# Reading a nanobody interface on an Entamoeba ADF-H domain-containing protein

The target is an ADF-H domain-containing protein from Entamoeba.

Target sequence: MVEAAMKVMNSLDCPHGEYIILDYNQNKLVFRERGNGITELKNALHDDQVSFVLLALRLELQGIPDQVRLIFMHWKGPAVKRMVMVKANQFVQQALEILSPNHGQLEVIGKNEFTEAIISEKWKPSAGSHVIN

Starting nanobody: QVQLVETGGGLVQPGGSLKLSCAASGSLSSMKRLGWYRQAPGKQRELVATMLGPALTESEDSVKGRFTISRDNAKNTVYLQMNSLKPEDTAVYYCNAAEGLWSDESYWGQGTQVTVSS

Here is the predicted structure of the unmutated complex.
Amino acid sequence: MVEAAMKVMNSLDCPHGEYIILDYNQNKLVFRERGNGITELKNALHDDQVSFVLLALRLELQGIPDQVRLIFMHWKGPAVKRMVMVKANQFVQQALEILSPNHGQLEVIGKNEFTEAIISEKWKPSAGSHVIN
Amino acid sequence: QVQLVETGGGLVQPGGSLKLSCAASGSLSSMKRLGWYRQAPGKQRELVATMLGPALTESEDSVKGRFTISRDNAKNTVYLQMNSLKPEDTAVYYCNAAEGLWSDESYWGQGTQVTVSS
């Protein structure tokens, strides 16, 4: 159940790399899975789906170690048909409300840059781009 | 404050159907999380079905495909449609509503008994 997954995400001891995936399906959001690991998350994103993700990273920020940041991702699968993409985009605000709080929001359109290092840089408000190619 | 009153419980044969209703005294349109819970004798209360805004519904694995949560904002009512009922579905069923998706504050009904017996 999604409630249990969000309880872990919002806890002070949330593990690094913990994630939740909601899929868009036929004008609904569907909780598909929770897991741990950036590689595991990358492999769980399907080319023919629009998905909304919450990812936890434990980062060193401004010299302070071990700070939890919750990163929202809008995965736009490259094989998703245009009509499905348009309909799924109408669900972004509901996904943000469910996957809250979050500290940053990324658009994910490919997997070439789907690494911890790049995600850790691009989620920040000061980043030049919030798109993962 | 919001008060919740469940109705529609009763005695039903295995394979039968029931539709539970949860009437609210306040506006359900402000409620971000709606849920149905059940408590069988000697067991802990468990979440059966949930609705997170209009977009996401989820059912517990043992009732998936058989039970469906819904809402009617015009009637200020939450429903649980229960199909293909089994003896193990026998429990007191409770409605729950919260204004925040992950708020600790929520409102509970008094419960309605569902008994599935031949």

Structures and outcomes here are computed, not measured: every effect described rests on how a structure prediction model scores the interface.

## L56I

Is the L56I variant predicted to bind the target more strongly?

No, it is predicted to bind far more weakly. Residues are numbered sequentially along each chain, which places L56 in the nanobody's CDR2. In the starting design, the baseline for this round, its side chain packs against the target's L22, L29 and I98. With isoleucine the model finds no reliable placement for the binder. Both residues are greasy and similar in size, so the likely issue is shape: isoleucine branches closer to the backbone and may fit this patch poorly. The baseline stays as it is.

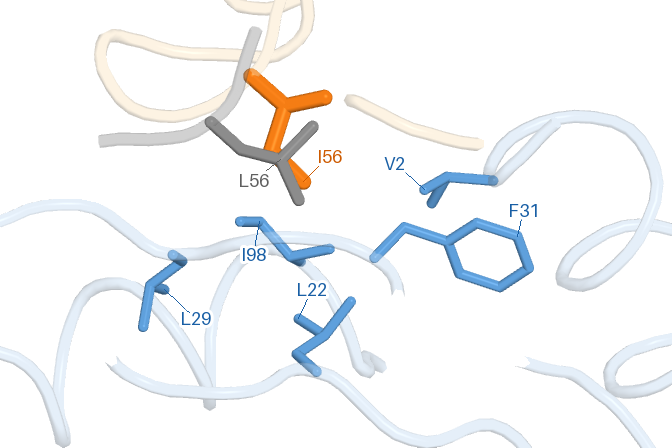
Close-up of L56I, with the old side chain in gray, the new one in orange and target residues V2, L22, L29, F31 and I98 in blue. Here and below, any dashes link polar atoms that lie close in one sampled model; the description keeps to bonds found in a majority of the models.

## A55G/S59Y

Suppose A55G/S59Y were present. Would this nanobody become a poorer binder of the target?

Yes, a much poorer one, by prediction. A55, in CDR2, pairs backbone to backbone with the target's L29, makes a backbone hydrogen bond to Q94, and packs on L29, F91 and Q94. S59, later in the same loop, only grazes the target's M1. With both changes the predicted pose falls apart. Glycine's extra flexibility could loosen the backbone at 55, but this pair cannot show which change does the harm. The baseline is kept.

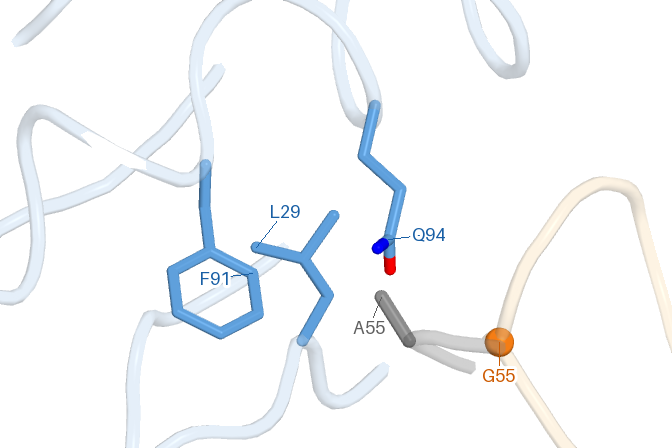
Close-up of A55G, drawn with target residues L29, F91 and Q94.

## W102F

I am working through a panel of designs and would appreciate your view: does W102F make the nanobody stick better to the target?

No, it is predicted to make binding worse. W102 sits in CDR3, where it packs on the target's E3, M6 and I98 and its side chain hydrogen-bonds to the backbone of I98. Phenylalanine still packs on E3 and I98 but loses M6 and the hydrogen bond. Elsewhere, the binder's R33 gains a salt bridge with the target's E3, and E58 now packs on V2, yet neither gain makes up the difference. A plausible reason is that phenylalanine is smaller and has no polar group on its ring. Tryptophan remains in the baseline.

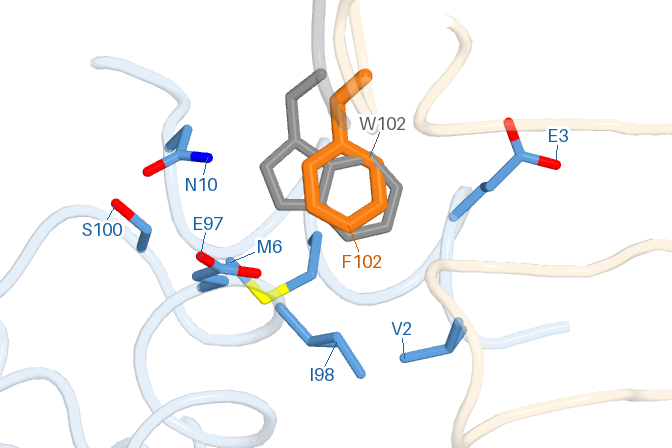
Close-up of W102F, drawn with target residues V2, E3, M6, N10, E97, I98 and S100.

## L52T

Tell me if L52T compromises binding.

It doesn't, as far as the model can tell: predicted binding is about the same. L52, in CDR2, packs on the target's V2 and I98, and threonine keeps only I98. The binder's T50, A55 and L101 also lose their packing on M1, Q94 and I98 respectively, while R33 gains a salt bridge with E3 and E58 packs on V2. These gains may roughly offset the losses. With no improvement, the change is not carried forward.

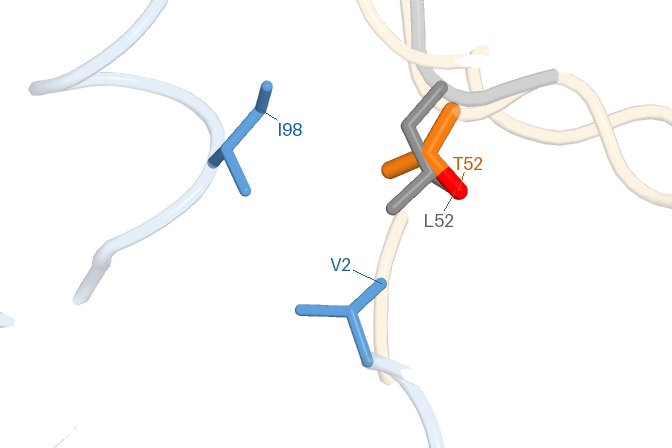
Close-up of L52T, drawn with target residues V2 and I98.

## A55L

Is the A55L variant predicted to bind the target more strongly?

No, it is predicted to bind far more weakly. In the baseline, A55 lies against the target's L29, F91 and Q94, with backbone hydrogen bonds to L29 and Q94. Leucine leaves the model without a trustworthy pose, so no new contacts can be read. The likely reason is size: a bulkier side chain may not fit where the two backbones run so close together. Alanine stays.

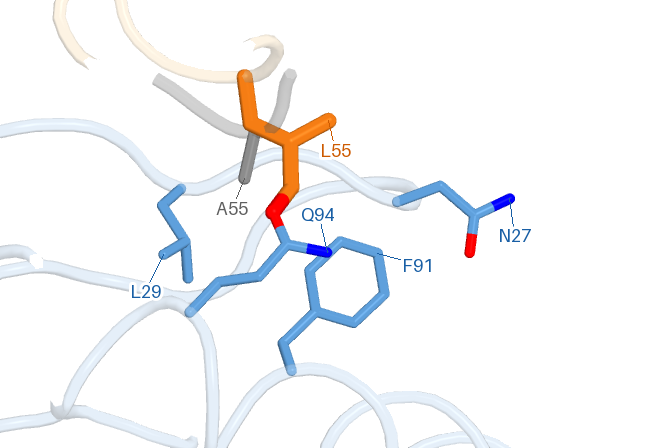
Close-up of A55L, drawn with target residues N27, L29, F91 and Q94.

## A55G alone

Suppose A55G were present by itself. Would this nanobody become a poorer binder of the target?

Yes, a much poorer one, according to the model. The same alanine contacts with L29, F91 and Q94 are at stake, and again no dependable pose emerges. This round shows that glycine at 55 is enough to cause a large predicted loss without any change at S59. Losing the small methyl group, and gaining flexibility, may both matter. The baseline does not move.

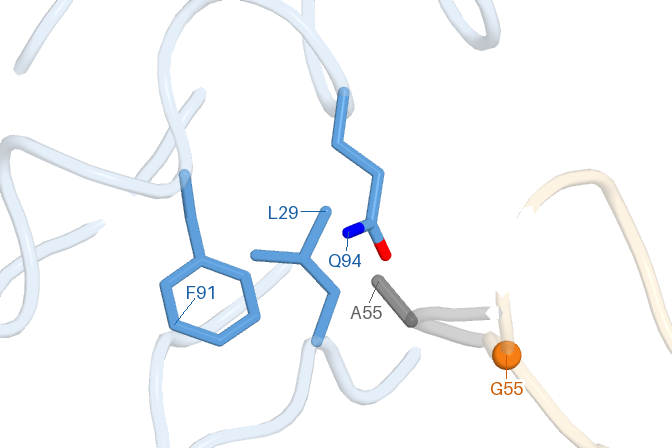
Close-up of A55G, drawn with target residues L29, F91 and Q94.

## L56E/T57D

Here is another pair from the panel, and your view would be welcome: does L56E/T57D make the nanobody stick better to the target?

No, predicted binding becomes far worse. L56 packs on the target's L22, L29 and I98, while its neighbor T57 has no lasting contact with the target. The model cannot place the double variant with confidence. A negative charge is a poor match for the greasy surface facing position 56, which may explain the result, though T57D is not tested separately. Neither change is kept.

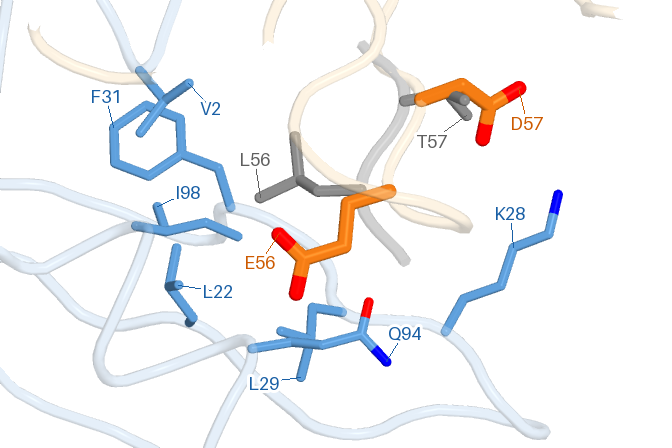
Close-up of L56E/T57D, laid onto the earlier design's pose, with target residues V2, L22, K28, L29, F31, Q94 and I98.

## E58Y

Tell me if E58Y compromises binding.

Yes, binding is predicted to be severely compromised. E58, in CDR2, packs on the target's M1 and F31, and its side chain hydrogen-bonds to the backbone of V2. With tyrosine the interface is no longer confidently modelled. Tyrosine is bulkier and uncharged, so it may not take over glutamate's role here. The baseline keeps E58.

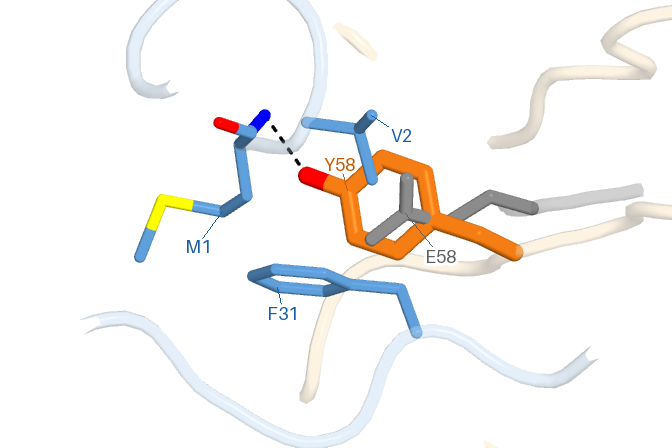
Close-up of E58Y, drawn with target residues M1, V2 and F31.

## L56K/S59G

Is the L56K/S59G variant predicted to bind the target more strongly?

No, it is predicted to bind far more weakly. Position 56 again faces the target's L22, L29 and I98, and S59 makes only a marginal contact with M1. The prediction gives no credible pose for the pair. Lysine's charge probably suits that greasy patch badly, but S59G is present too, so the blame cannot be assigned with certainty. The baseline is unchanged.

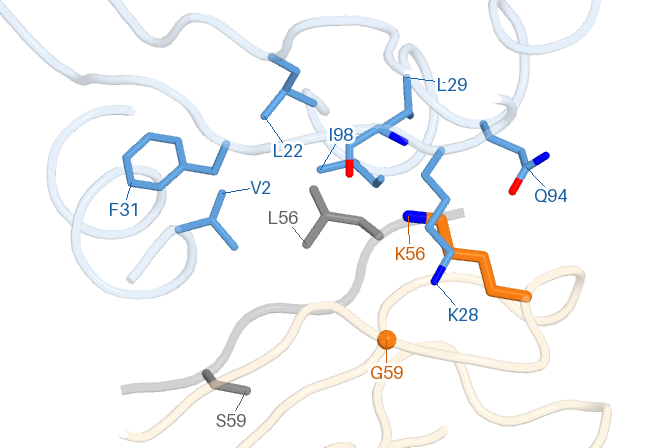
Close-up of L56K/S59G, laid onto the earlier design's pose, with target residues V2, L22, K28, L29, F31, Q94 and I98.

## P54E/L101V

Suppose P54E/L101V were present. Would this nanobody become a poorer binder of the target?

No, a better one, by prediction. In CDR2, P54 packs on the target's Q94; glutamate replaces that packing with a backbone hydrogen bond to the same residue. In CDR3, L101 packs on E97 and I98, and the smaller valine keeps only E97. W102 and E58 now also pack on V2, while L52 loses V2 and A55 loses its packing on Q94. Proline's backbone has less capacity for hydrogen bonding, which may explain the new bond at 54, but the pair does not reveal how the benefit is shared. Both changes enter the baseline.

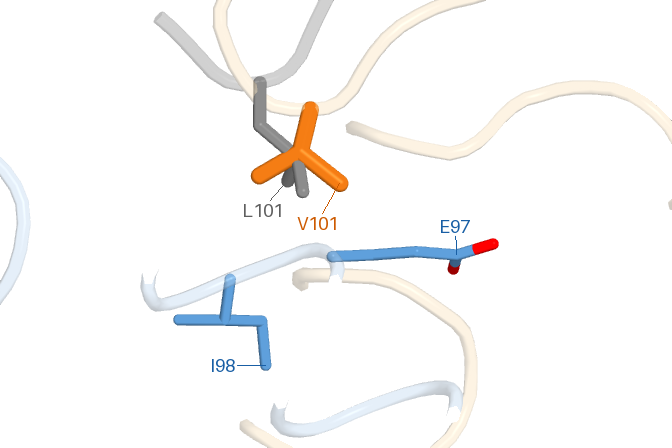
Close-up of L101V, drawn with target residues E97 and I98.

## A55G/W102Y

I would value your view on this pair as well: does A55G/W102Y make the nanobody stick better to the target?

No, predicted binding is far worse. A55 still holds its backbone hydrogen bonds to the target's L29 and Q94, and W102 packs on V2, E3, M6 and I98 while bonding to the backbone of I98. With both replaced, the model offers no pose worth reading. Glycine at 55 already had this effect alone on the earlier baseline, so the round says little about tyrosine at 102. The baseline stands.

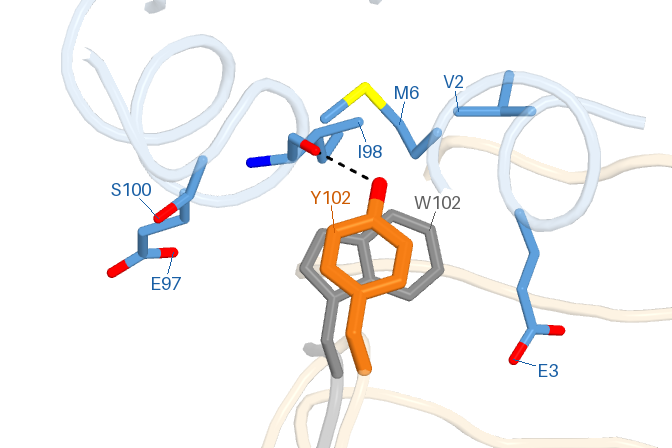
Close-up of W102Y, drawn with target residues V2, E3, M6, E97, I98 and S100.

## V101L

Tell me if V101L compromises binding.

Yes, binding is predicted to be compromised. This change restores the original leucine while leaving E54 in place. Leucine regains packing on the target's I98 and keeps E97, but W102 loses its packing on V2. That trade may contribute, though the contacts do not clearly explain the drop. The round does isolate position 101: beside E54, valine is predicted to be better than leucine. V101 remains.

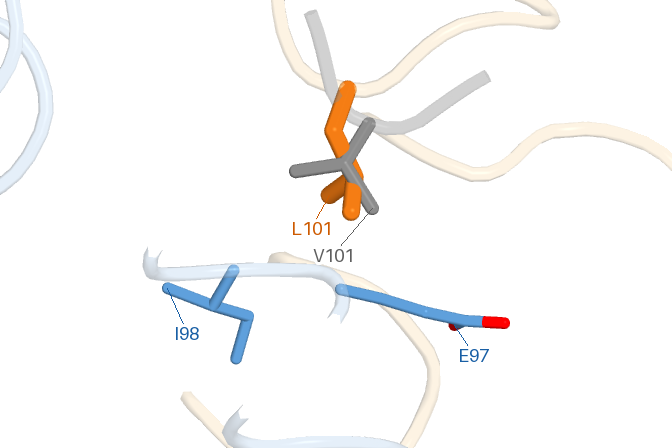
Close-up of V101L, drawn with target residues E97 and I98.

## W102N

Is the W102N variant predicted to bind the target more strongly?

No, it is predicted to bind far more weakly. Tryptophan's packing on the target's V2, E3, M6 and I98 shrinks to M6 alone, and the side chain's hydrogen bond moves from the backbone of I98 to that of S100. L52 gains packing on V2, while V101 loses E97. Asparagine can still hydrogen-bond, but it is small and has no aromatic surface, which probably accounts for the loss. W102 stays.

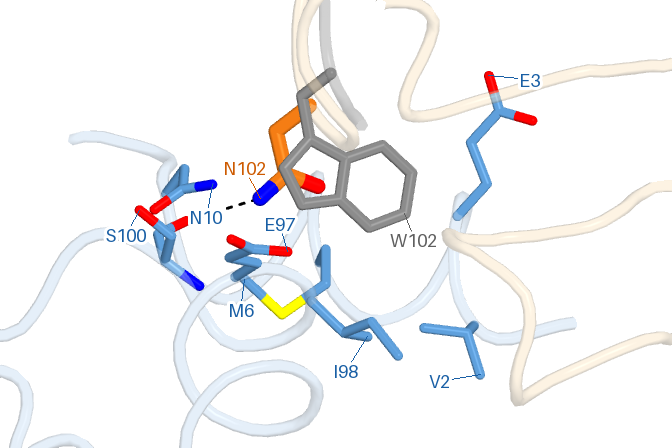
Close-up of W102N, drawn with target residues V2, E3, M6, N10, E97, I98 and S100.

## T57S

Suppose T57S were present. Would this nanobody become a poorer binder of the target?

No, a better one, the model suggests. T57, in CDR2, has only a glancing contact with the target's L29, and serine has no lasting contact at all. The two side chains are chemically alike, serine being slightly smaller, and the contacts do not explain the gain. S57 joins the baseline.

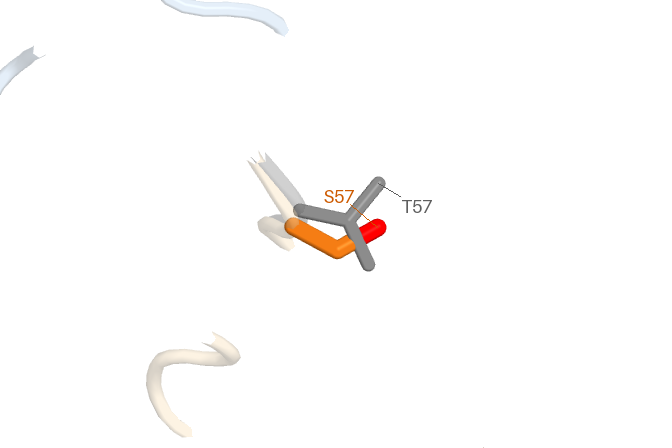
Close-up of T57S, where no target residue is close enough to be drawn.

## T50S

One more for your view: does T50S make the nanobody stick better to the target?

Yes, it is predicted to improve binding. T50, in CDR2, packs on the target's M1; serine gives that up for a hydrogen bond to E3. Nearby, L47 gains packing on E3 and L56 on V2, although the binder's E58 now sits close to E3, a pairing of like charges. Serine's smaller size may let the polar group settle where it can reach E3. S50 is carried forward.

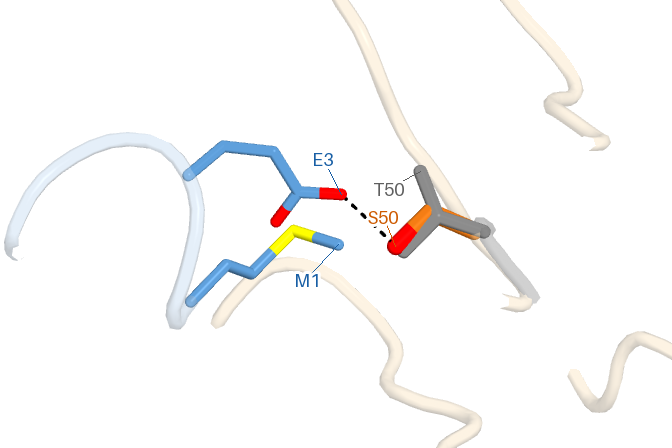
Close-up of T50S, drawn with target residues M1 and E3.

## E58Y, revisited

Tell me if E58Y compromises binding on the current baseline.

Yes, binding is predicted to be compromised, though this time the pose holds. Tyrosine packs on the target's M1 and V2 and hydrogen-bonds to the backbone of E3, but glutamate's packing on F31 and bond to the backbone of V2 are gone. L47 loses M1 and L56 loses V2, while L52 and W102 gain V2 and E60 bonds to the backbone of M1. Tyrosine also removes the like-charge pairing with E3, so that relief does not appear to outweigh the losses. E58 is kept.

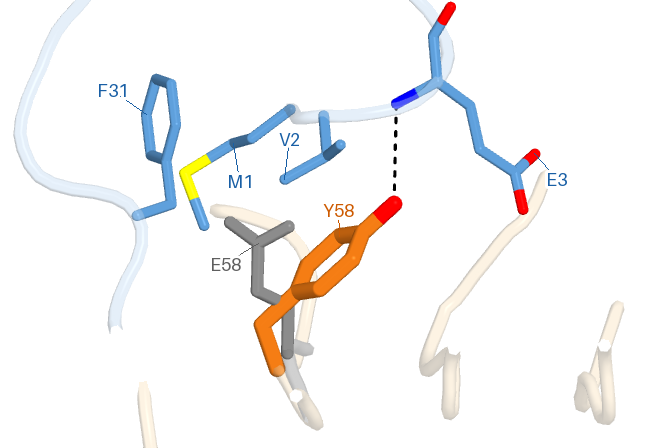
Close-up of E58Y, drawn with target residues M1, V2, E3 and F31.

## The overall best

The best design is the starting nanobody with P54E/L101V, T57S and T50S, and it is predicted to bind far better than the start.

Final nanobody: QVQLVETGGGLVQPGGSLKLSCAASGSLSSMKRLGWYRQAPGKQRELVASMLGEALSESEDSVKGRFTISRDNAKNTVYLQMNSLKPEDTAVYYCNAAEGVWSDESYWGQGTQVTVSS

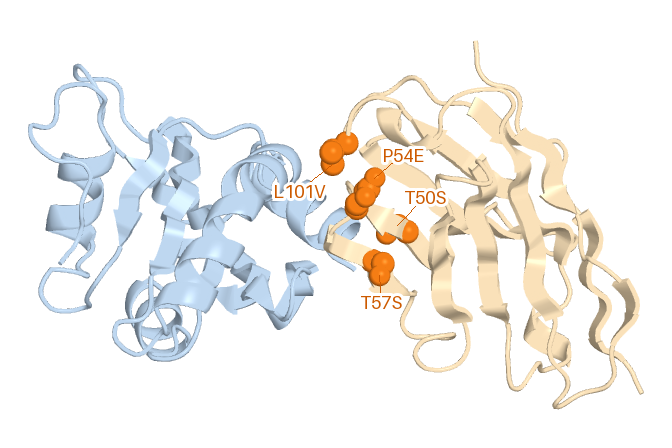
The whole final complex, with the target in pale blue, the binder in pale orange and the side chains that differ from the start as orange spheres.

## What this target wants from a binder

The predictions favor a CDR2 that fits closely and a CDR3 anchored by tryptophan. At 55, keep alanine: glycine and leucine both cost heavily, so the side chain should be small but not absent. At 56, keep leucine against the target's L22, L29 and I98. Even isoleucine fails there, and charged residues look unsuitable, though they were only tried alongside other changes.

At 102, the predictions favor a large aromatic side chain that can also hydrogen-bond. Phenylalanine and asparagine each fall short, while tyrosine remains unresolved. At 58, glutamate outperforms tyrosine on both baselines, despite sitting near the target's E3 in the final design.

Smaller adjustments help too. Serine at 50 can reach E3, and valine is favored over leucine at 101 when E54 is present. Glutamate at 54 arrived with that valine, so its own share is unknown. Serine at 57 is favored without a clear reason. Position 52 looks more tolerant, since threonine performs about as well as leucine. K32, never varied, keeps a salt bridge with the target's E97 in the final design and is reasonable to preserve.